The site on this SnoaL-like domain-containing protein poses a mixed chemical problem. Its helices expose valine and leucine, which favor burial, while acidic side chains and a terminal arginine nearby need water or polar partners. The binder is an antibody Fv, numbered sequentially along each chain. Every structure and binding effect here is computed, not measured.

Target sequence: MFRSHRGSPVSEALAFVAACNSRDAHALERLLAPQFTFTDSRGGVIEGVPAMLEALRAVRAVAPDLRVEIERHSSRGDTALLSGRSLTENADLACDTQWRAVVRDGKLVEWQAYGAPSEGSLVGLLSALVDAR

Starting heavy and light chains: VH: DVQLQESGPSLVKPSQTLSLTCSVTGDSITNDGWSWIRKFPGNRLEYMGFVNRRGKTKYNPSLKSRISITRDTSKNQYYLDLNSVTTEDTATYYCANTEGAYWGQGTLVTVSA VL: DIVLTQSPATLSVTPGNSVSLSCRASQSVIFLFHWYQQKSHESPRLLIKYSYRRASGIPSRFSGSGSGTDFTLSINSVETEDFGMYFCQQFRSQPYTFGGGTKLEIK

The two are predicted to dock like this:
Amino acid sequence: MFRSHRGSPVSEALAFVAACNSRDAHALERLLAPQFTFTDSRGGVIEGVPAMLEALRAVRAVAPDLRVEIERHSSRGDTALLSGRSLTENADLACDTQWRAVVRDGKLVEWQAYGAPSEGSLVGLLSALVDAR
Amino acid sequence: DVQLQESGPSLVKPSQTLSLTCSVTGDSITNDGWSWIRKFPGNRLEYMGFVNRRGKTKYNPSLKSRISITRDTSKNQYYLDLNSVTTEDTATYYCANTEGAYWGQGTLVTVSA
Amino acid sequence: DIVLTQSPATLSVTPGNSVSLSCRASQSVIFLFHWYQQKSHESPRLLIKYSYRRASGIPSRFSGSGSGTDFTLSINSVETEDFGMYFCQQFRSQPYTFGGGTKLEIK
């Protein structure tokens, strides 16, 4: 009996959520492909690992309590689909409820958020904070 | 325990350049963004601009032809130069980090003939 | 430019009573918005960041709320050291702007 493969898209997507929730930059460096993209629900895009780590740092300043709880997940091919909740005291940041992750060669290459509208792109807001710092 | 202190002239003549220094202690200026803000007589505050960790600047458009914010990481200082001043530039000038958590004590600069 | 309008301009209060200060933006600033206190002869002091987060060392009697265009700073049970000026600031778009201030004074 051979061991089940644990590099499924869901497994990698859940590891990404855990790394983001814990603000673990080292885990993100191991999980993310060099050309990784994070796309928010308004179409704002973070490209690459360095930019993602800066965005993570901005989240620590703005909403240190922000975390995602995954309630359901499924996969097809190299894609994981996830649903759940975003939690924080700042309700304007807690709008996303669904996500799509693409995993290739054991690395996360895409993360797309979906959810109720907020006033602006989360990526745009975090980028402005990073740029001012 | 980060501390900021403004220094420079308290009196500048019209048409000259106002030059101020902010000295930062307790942290490296490469770890944050740094701004200049001024308070006019009558309690009106104006954000003048900042320089970020990468050395990039953003300026208030009303000042962009006259303002320069620079830094010297070896001295842990950053600077304001405001060209071609008029009496309307009379204000208390503050340095601060961009979040606004740390402020200098302010220095009054009077522009007068 | 995003104009921040603070009201009232002056607020007189007896210590021990609670007050609310208003700041209204001419266009949405989402939550990219701070409150500052400035007492006579002092530098501004960051009170509330990102609309609702108390800055380090700020007593729990201060709280902030709002998003978009309407923001409120609340002070429960005003203490004598709270008198002074209060300013709001937006940092969604350049130029960053401040409100005109509310003077909190003893009744």
């Amino acid at each position: 009996m051979f061991r089940s493969h644990r590099g499924s898209p869901v497994s990698e997507a859940l590891a990404f959520v855990a790394a983001c929730n814990s603000r673990d930059a080292h885990a993100l460096e191991r999980l993310l492909a060099p050309q990784f993209t994070f796309t928010d629900s308004r179409g704002g895009v973070i490209e690459g690992v360095p930019a993602m780590l800066e965005a993570l740092r901005a989240v620590r300043a703005v909403a240190p309590d922000l975390r995602v709880e995954i309630e359901r997940h499924s996969s097809r091919g190299d894609t994981a689909l996830l649903s759940g909740r975003s939690l924080t005291e700042n309700a304007d940041l807690a709008c996303d409820t669904q996500w799509r992750a693409v995993v290739r060669d054991g690395k996360l290459v895409e993360w797309q958020a979906y959810g109720a509208p907020s006033e602006g792109s989360l990526v745009g807001l975090l980028s402005a904070l990073v740029d001012a710092r | 325990d980060v501390q900021l202190q403004e220094s420079g002239p308290s009196l500048v003549k019209p048409s000259q350049t106002l030059s101020l220094t902010c000295s930062v202690t307790g942290d490296s200026i490469t770890n944050d963004g740094w701004s200049w803000i001024r308070k006019f007589p009558g309690n009106r505050l104006e954000y003048m601009g900042f320089v970020n960790r990468r050395g990039k600047t953003k300026y208030n458009p009303s000042l962009k032809s006259r303002i320069s914010i620079t830094r010297d990481t070896s001295k842990n200082q950053y600077y304001l130069d405001l060209n071609s001043v008029t009496t309307e530039d009379t204000a208390t000038y503050y340095c601060a980090n961009t979040e606004g958590a740390y402020w200098g004590q302010g220095t009054l600069v009077t522009v007068s003939a | 430019d995003i104009v921040l309008t603070q009201s009232p301009a002056t607020l007189s209060v007896t210590p021990g009573n609670s007050v609310s200060l208003s700041c209204r933006a001419s266009q949405s600033v989402i939550f990219l918005f701070h409150w500052y206190q400035q007492k006579s002869h002092e530098s501004p002091r960051l009170l509330i960041k990102y609309s609702y987060r108390r800055a380090s060392g700020i007593p729990s009697r201060f709280s902030g709320s709002g998003s978009g265009t309407d923001f409120t700073l609340s002070i429960n049970s005003v203490e004598t050291e709270d008198f002074g000026m209060y300013f709001c600031q937006q940092f969604r778009s350049q130029p960053y702007t401040f409100g005109g201030g509310t003077k909190l004074e003893i009744k």

Each design edits the template, the best sequence so far, and is compared with it. Binder residues are labelled heavy or light; residues without a chain label belong to the target.

The first design edits R to E at light position 53, in CDR-L2, where arginine hydrogen-bonds to the V62 backbone and rests against P64. Under this edit, predicted affinity goes down, and the starting template stays. No reliable pose emerges. Glutamate cannot donate that hydrogen bond, and its charge may be unwelcome near acidic E89 and D92.

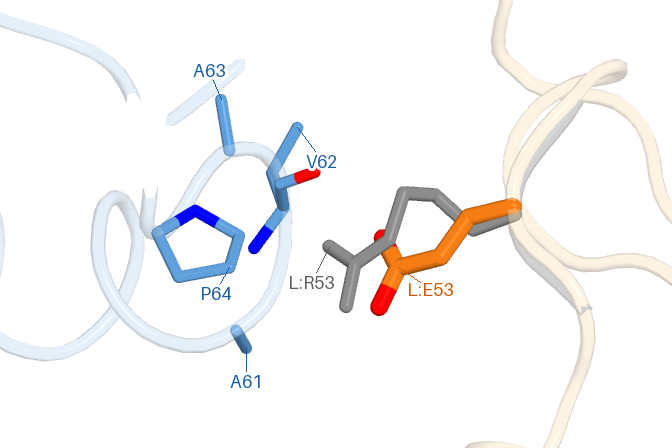
Light R to E at position 53, overlaid on the template pose near V62 and P64, with the old side chain gray, the new orange and the target blue. Dashes in these pictures mark polar contacts in a single prediction; the text goes by what most predictions agree on, which may be fewer bonds.

Next come D to N at heavy position 32, which forms a salt bridge with R133, and R to G at light position 92, which grazes E119. Applied to the template, the pair disfavors modelled binding and is dropped. The pose is uncertain. Each edit removes a charge opposite to its target neighbor's, so either could be responsible.

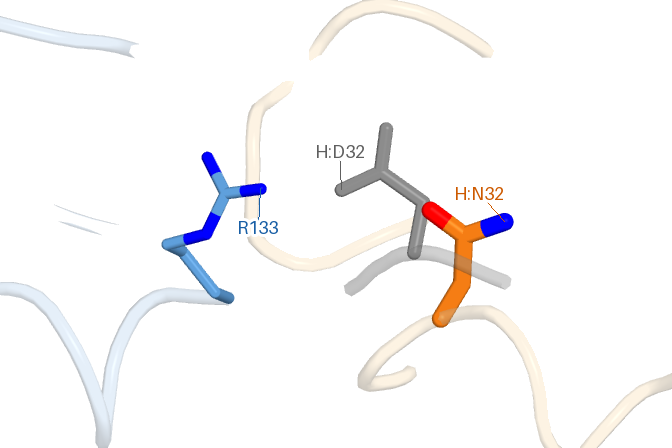
Heavy D to N at position 32, with R133.

Another design edits G to A at heavy position 33 and R to K at heavy position 53. The glycine brushes A132 and R133. The arginine pairs with E54, sits near the like charge of R57, and holds R133 through packing and a backbone hydrogen bond. Put simply, the binder is predicted to stick far less tightly, and neither edit is kept. With no dependable pose, crowding by the added methyl and lysine's shorter reach are both only possibilities.

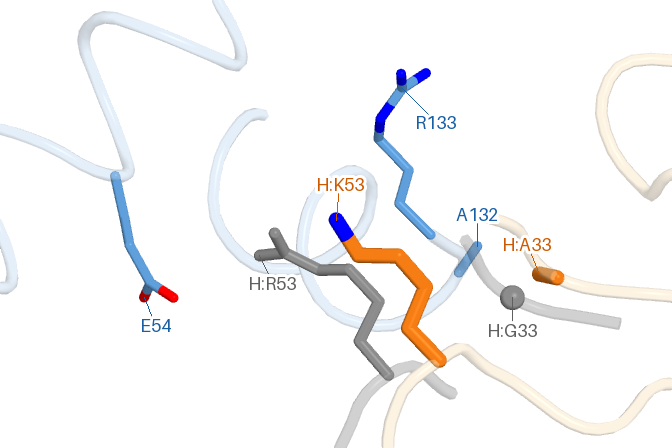
Heavy G to A at position 33 and R to K at position 53, with E54, A132 and R133.

The same CDR-H1 stretch takes D to G at heavy position 32 and G to W at heavy position 33, both beside R133. The computed effect is strongly unfavorable, so the template stands. The complex is not placed with confidence. A salt-bridge partner disappears, and an indole may not fit where there was no side chain.

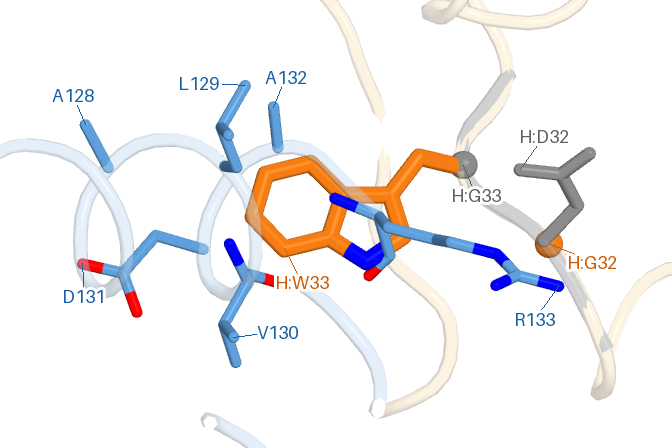
Heavy D to G at position 32 and G to W at position 33, overlaid on the template pose near A128 through R133.

In CDR-L2, Y to R at light position 50 replaces a ring lying on V62 and L129, and Y to W at light position 52 replaces one against E89 and N90. Under these edits, predicted affinity falls sharply, and both are discarded. No trustworthy pose remains. Charge on a nonpolar patch or extra bulk against the loop could explain the loss.

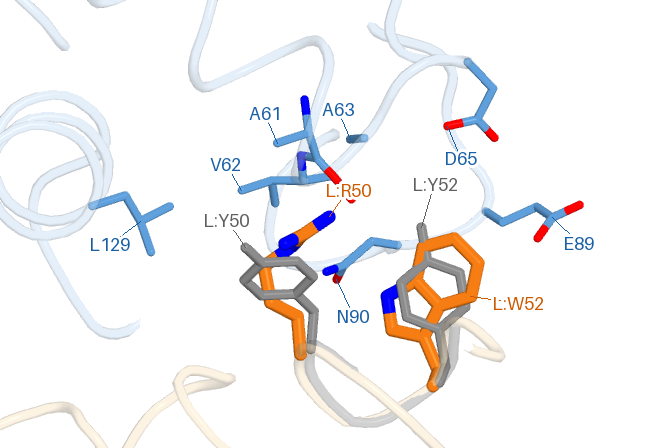
Light Y to R at position 50 and Y to W at position 52, overlaid on the template pose near V62, E89, N90 and L129.

The edit N to S at heavy position 31 alters a residue without a stable target contact. Applied to the template, it is about neutral for modelled binding and is not adopted. Serine makes no lasting contact either, and heavy F50 loses its packing on D131 at little apparent cost.

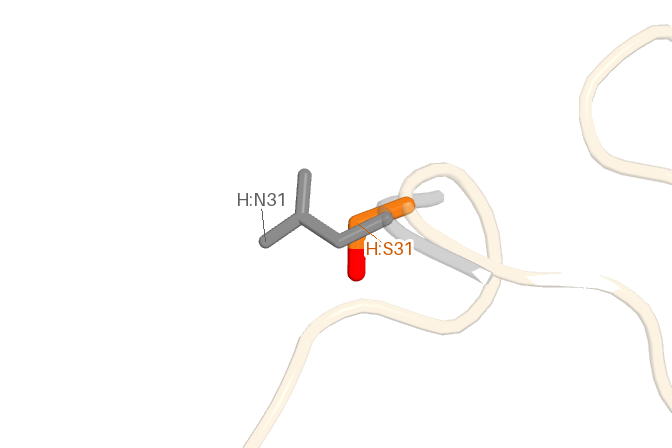
Heavy N to S at position 31, with no target residue near enough to draw.

The next design combines D to E at heavy position 32, the partner of R133, with F to Y at light position 31, which nestles among V62, D92, L93 and L125. Put simply, the expected grip is weaker, and the template is unchanged. The geometry is unresolved. A longer acid might misalign the salt bridge, or a hydroxyl might be buried without a partner.

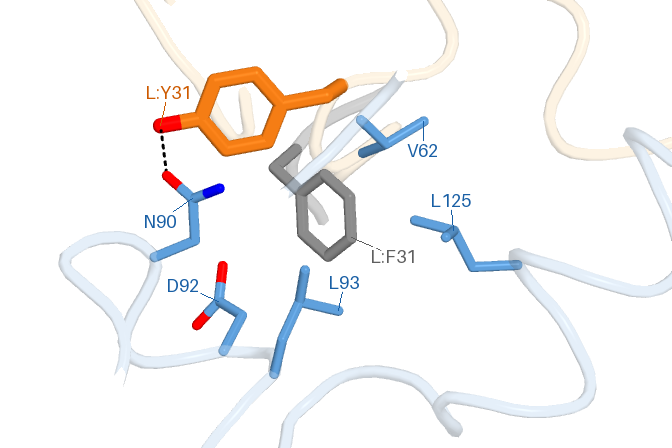
Light F to Y at position 31, with V62, N90, D92, L93 and L125.

At light position 53, R to H replaces the arginine touching the V62 backbone and P64. The computed effect is negligible, and arginine stays. Histidine still lies against P64 but makes no hydrogen bond, while light F31 loses contact with D92. That hydrogen bond therefore looks dispensable.

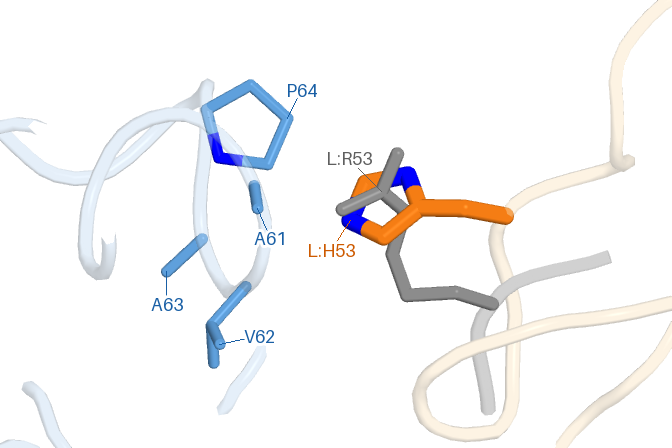
Light R to H at position 53, with A61, V62, A63 and P64.

Two rings change together: F to M at heavy position 50, which covers D131 and A132, and F to Y at light position 91, which leans on L129. Under these edits, predicted affinity drops, and both phenylalanines remain. Without a firm pose, the cost could lie in losing a flat surface or in adding a hydroxyl beside leucine.

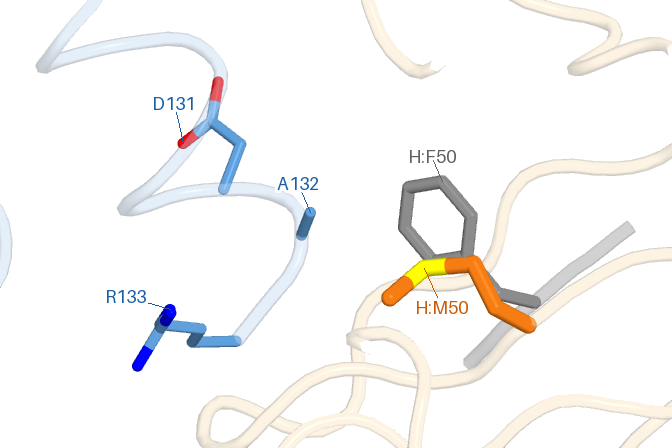
Heavy F to M at position 50, with D131, A132 and R133.

The following design edits R to Y at heavy position 53, which engages E54 and R133, and L to P at light position 32, which touches L125. Applied to the template, the pair disfavors modelled binding and is set aside. No convincing pose results. Proline could distort CDR-L1 and shorten its reach to L125, though the edits are not separated.

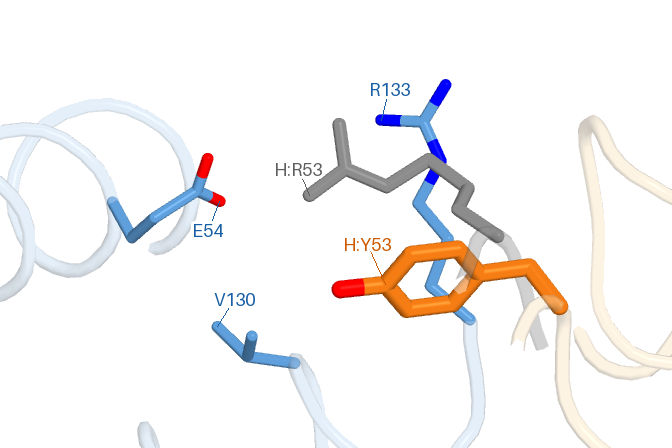
Heavy R to Y at position 53, with E54, V130 and R133.

Next, N to Y at heavy position 52 replaces a hydrogen-bond partner of the D131 backbone, and F to W at light position 31 replaces the ring among V62, D92, L93 and L125. Put simply, the binder is predicted to hold far less tightly, so neither edit survives. Its placement is unclear. Both side chains grow, and either may overfill its space.

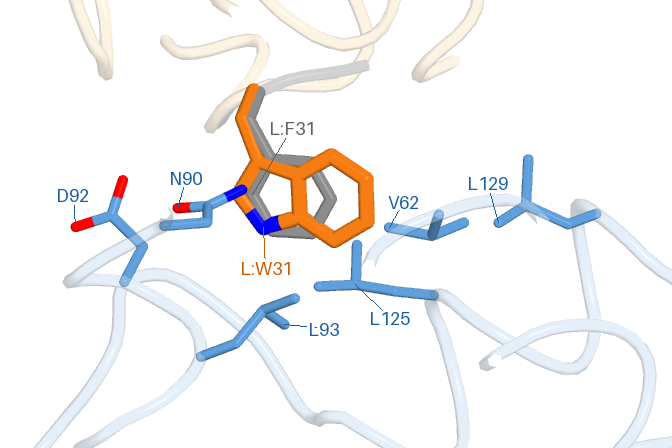
Light F to W at position 31, overlaid on the template pose near V62, D92, L93 and L125.

In CDR-H2, R to Y at heavy position 53, beside E54 and R133, comes with K to Y at heavy position 58, which has no persistent contact. The computed effect is favorable, and this design becomes the template. Heavy Y53 hydrogen-bonds to E54 and retains the packing and backbone bond with R133. Heavy Y58 lies against D131 and hydrogen-bonds to it. Light L32 gains L129 and light F91 gains A132, while heavy N52 loses its bond to D131 and heavy T98 its packing on A132.

Tyrosine plausibly serves E54 without repelling R57, but neither edit can take sole credit. Its earlier failure may reflect the accompanying proline or the absence of heavy Y58.

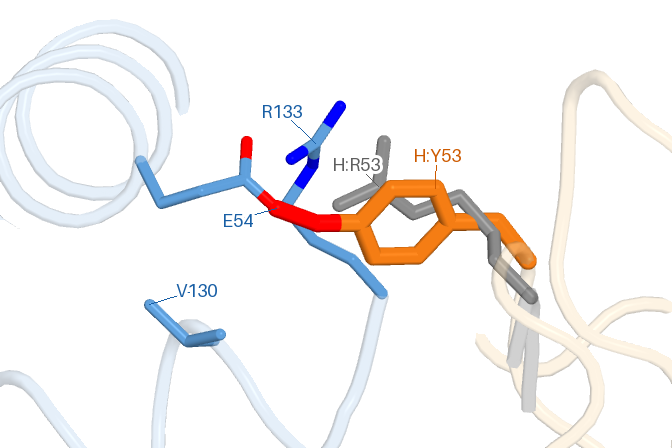
Heavy R to Y at position 53, with E54, V130 and R133.

The new template takes Y to W at light position 50, now resting on V62, and Y to R at light position 96, which skims D131 and A132. Under these edits, predicted affinity plunges, and both are rejected. The pose is undetermined. The indole may be too large, or arginine may disturb a position that typically helps pair the heavy and light chains.

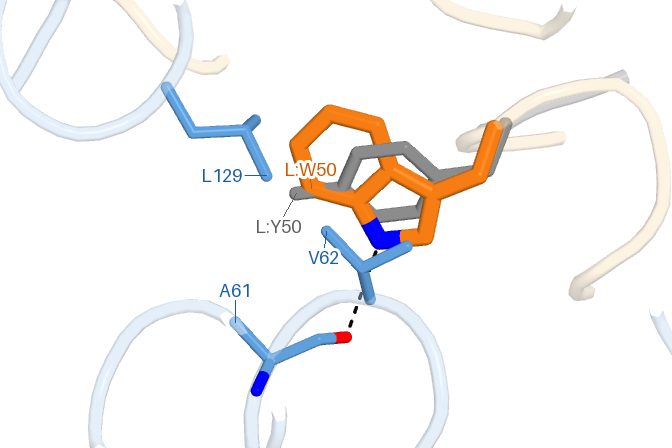
Light Y to W at position 50, with A61, V62 and L129.

The edit N to S at heavy position 31 returns, with the asparagine still lacking a steady contact. Applied to this template, it leaves modelled binding about the same and is not retained. Serine finds no partner, suggesting that this side chain contributes little.

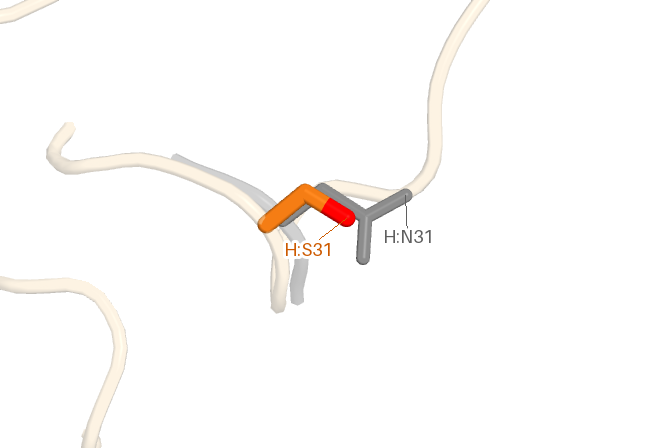
Heavy N to S at position 31, with no target residue within drawing range.

Alone, Y to N at light position 50 replaces the ring on V62. Put simply, the expected hold loosens, and tyrosine stays. Asparagine only grazes A61. Heavy F50, light F31 and light Y52 lose packing on D131, D92 and N90, respectively, although heavy N52 regains its D131 bond and light R92 pairs with E119. A small amide probably cannot cover V62 as tyrosine does.

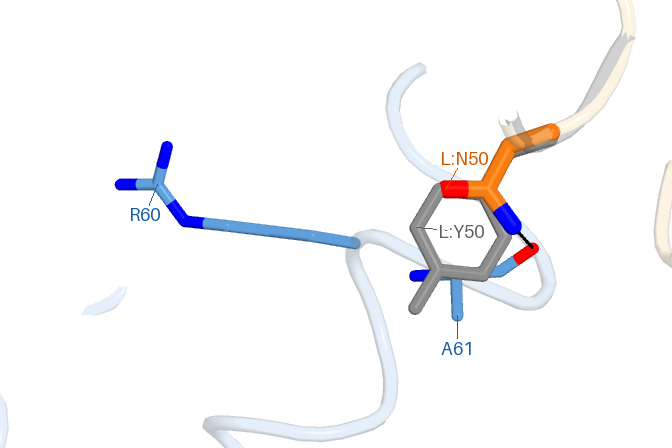
Light Y to N at position 50, with the old binder overlaid on the new pose near R60 and A61.

At light position 53, R to M replaces an arginine now bonded to the A61 and V62 backbones and lying against P64. The computed effect is favorable, and methionine enters the template. It keeps only the P64 packing. Heavy N31 gains a backbone hydrogen bond with R133, heavy N52 recovers its D131 bond, and light Y50 reaches A61. Lost are heavy R54's salt bridge with E54, heavy Y58's bond to D131 and light F91's contact with A132.

A flexible, nonpolar side chain likely suits the proline ring and costs less to strip of water. That fits histidine being tolerated and glutamate being disfavored, though the distant rearrangements may also contribute.

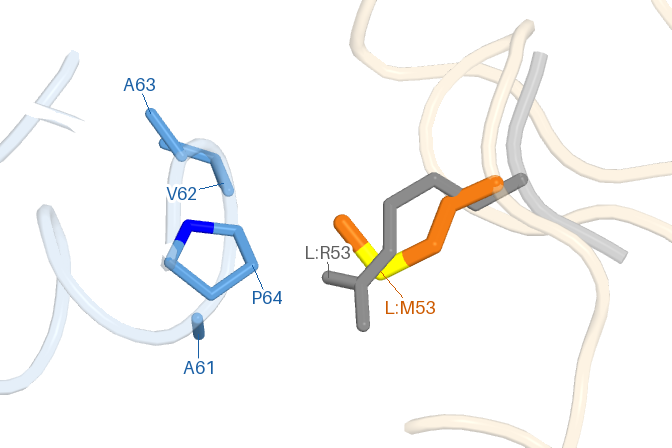
Light R to M at position 53, with A61, V62, A63 and P64.

In CDR-H3, T to Y at heavy position 98 replaces a hydrogen-bond partner of the A132 backbone. Under this edit, predicted affinity drops steeply, and threonine stays. Tyrosine presses against A132 and R133, and heavy D32 regains its salt bridge with R133, but the A132 hydrogen bond is gone. A small polar side chain seems to fit here better than a bulky ring.

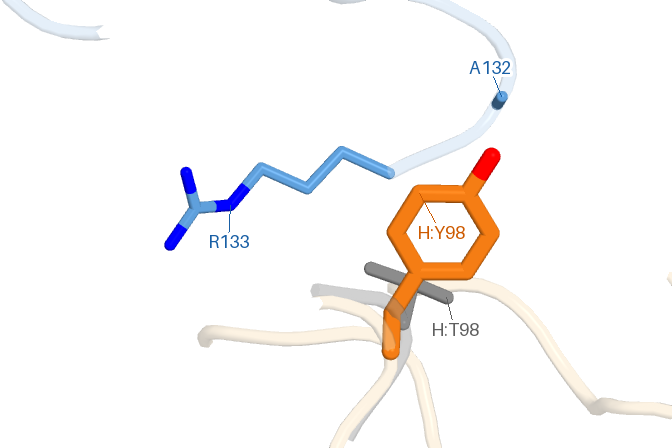
Heavy T to Y at position 98, with A132 and R133.

The best design carries heavy Y53, heavy Y58 and light M53. It is predicted to bind far better than the start, with a confidently modelled interface.

Final sequences: VH: DVQLQESGPSLVKPSQTLSLTCSVTGDSITNDGWSWIRKFPGNRLEYMGFVNYRGKTYYNPSLKSRISITRDTSKNQYYLDLNSVTTEDTATYYCANTEGAYWGQGTLVTVSA VL: DIVLTQSPATLSVTPGNSVSLSCRASQSVIFLFHWYQQKSHESPRLLIKYSYMRASGIPSRFSGSGSGTDFTLSINSVETEDFGMYFCQQFRSQPYTFGGGTKLEIK

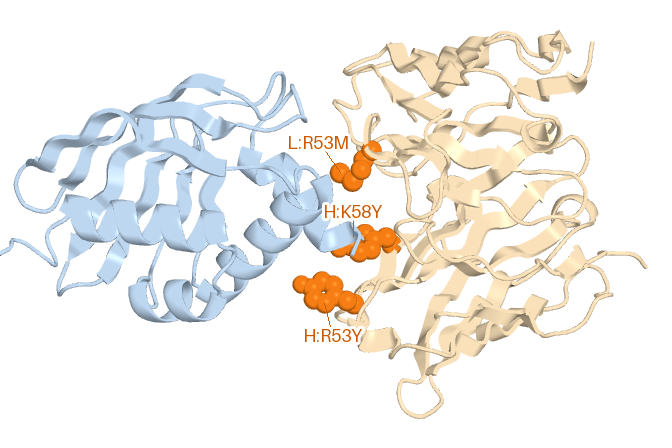
The final complex, with the target pale blue, the binder pale orange and side chains differing from the start as orange spheres.

The predictions favor a light chain that covers the nonpolar surface: light F31 among V62, L93 and L125, light L32 and F91 on L129, light Y50 on A61 and V62, and uncharged light M53 on P64. Light Y52 lies against E89 and N90, while light S28 and R92 meet E119 and light S67 meets D92.

At the target's C-terminus, they favor compact hydrogen-bonding side chains, with heavy N52 and T98 reaching the D131 and A132 backbones. Heavy F50 covers A132, heavy R54 pairs with D131, and heavy Y53 spans E54, V130 and R133. Heavy Y58 arrives with a favorable pair but keeps no steady contact in the final model.

The clearest things to avoid are an acid at light position 53, a small amide at light position 50 and a bulky ring at heavy position 98. Enlarging light F31 or heavy G33 also looks risky, though that evidence comes only from paired edits.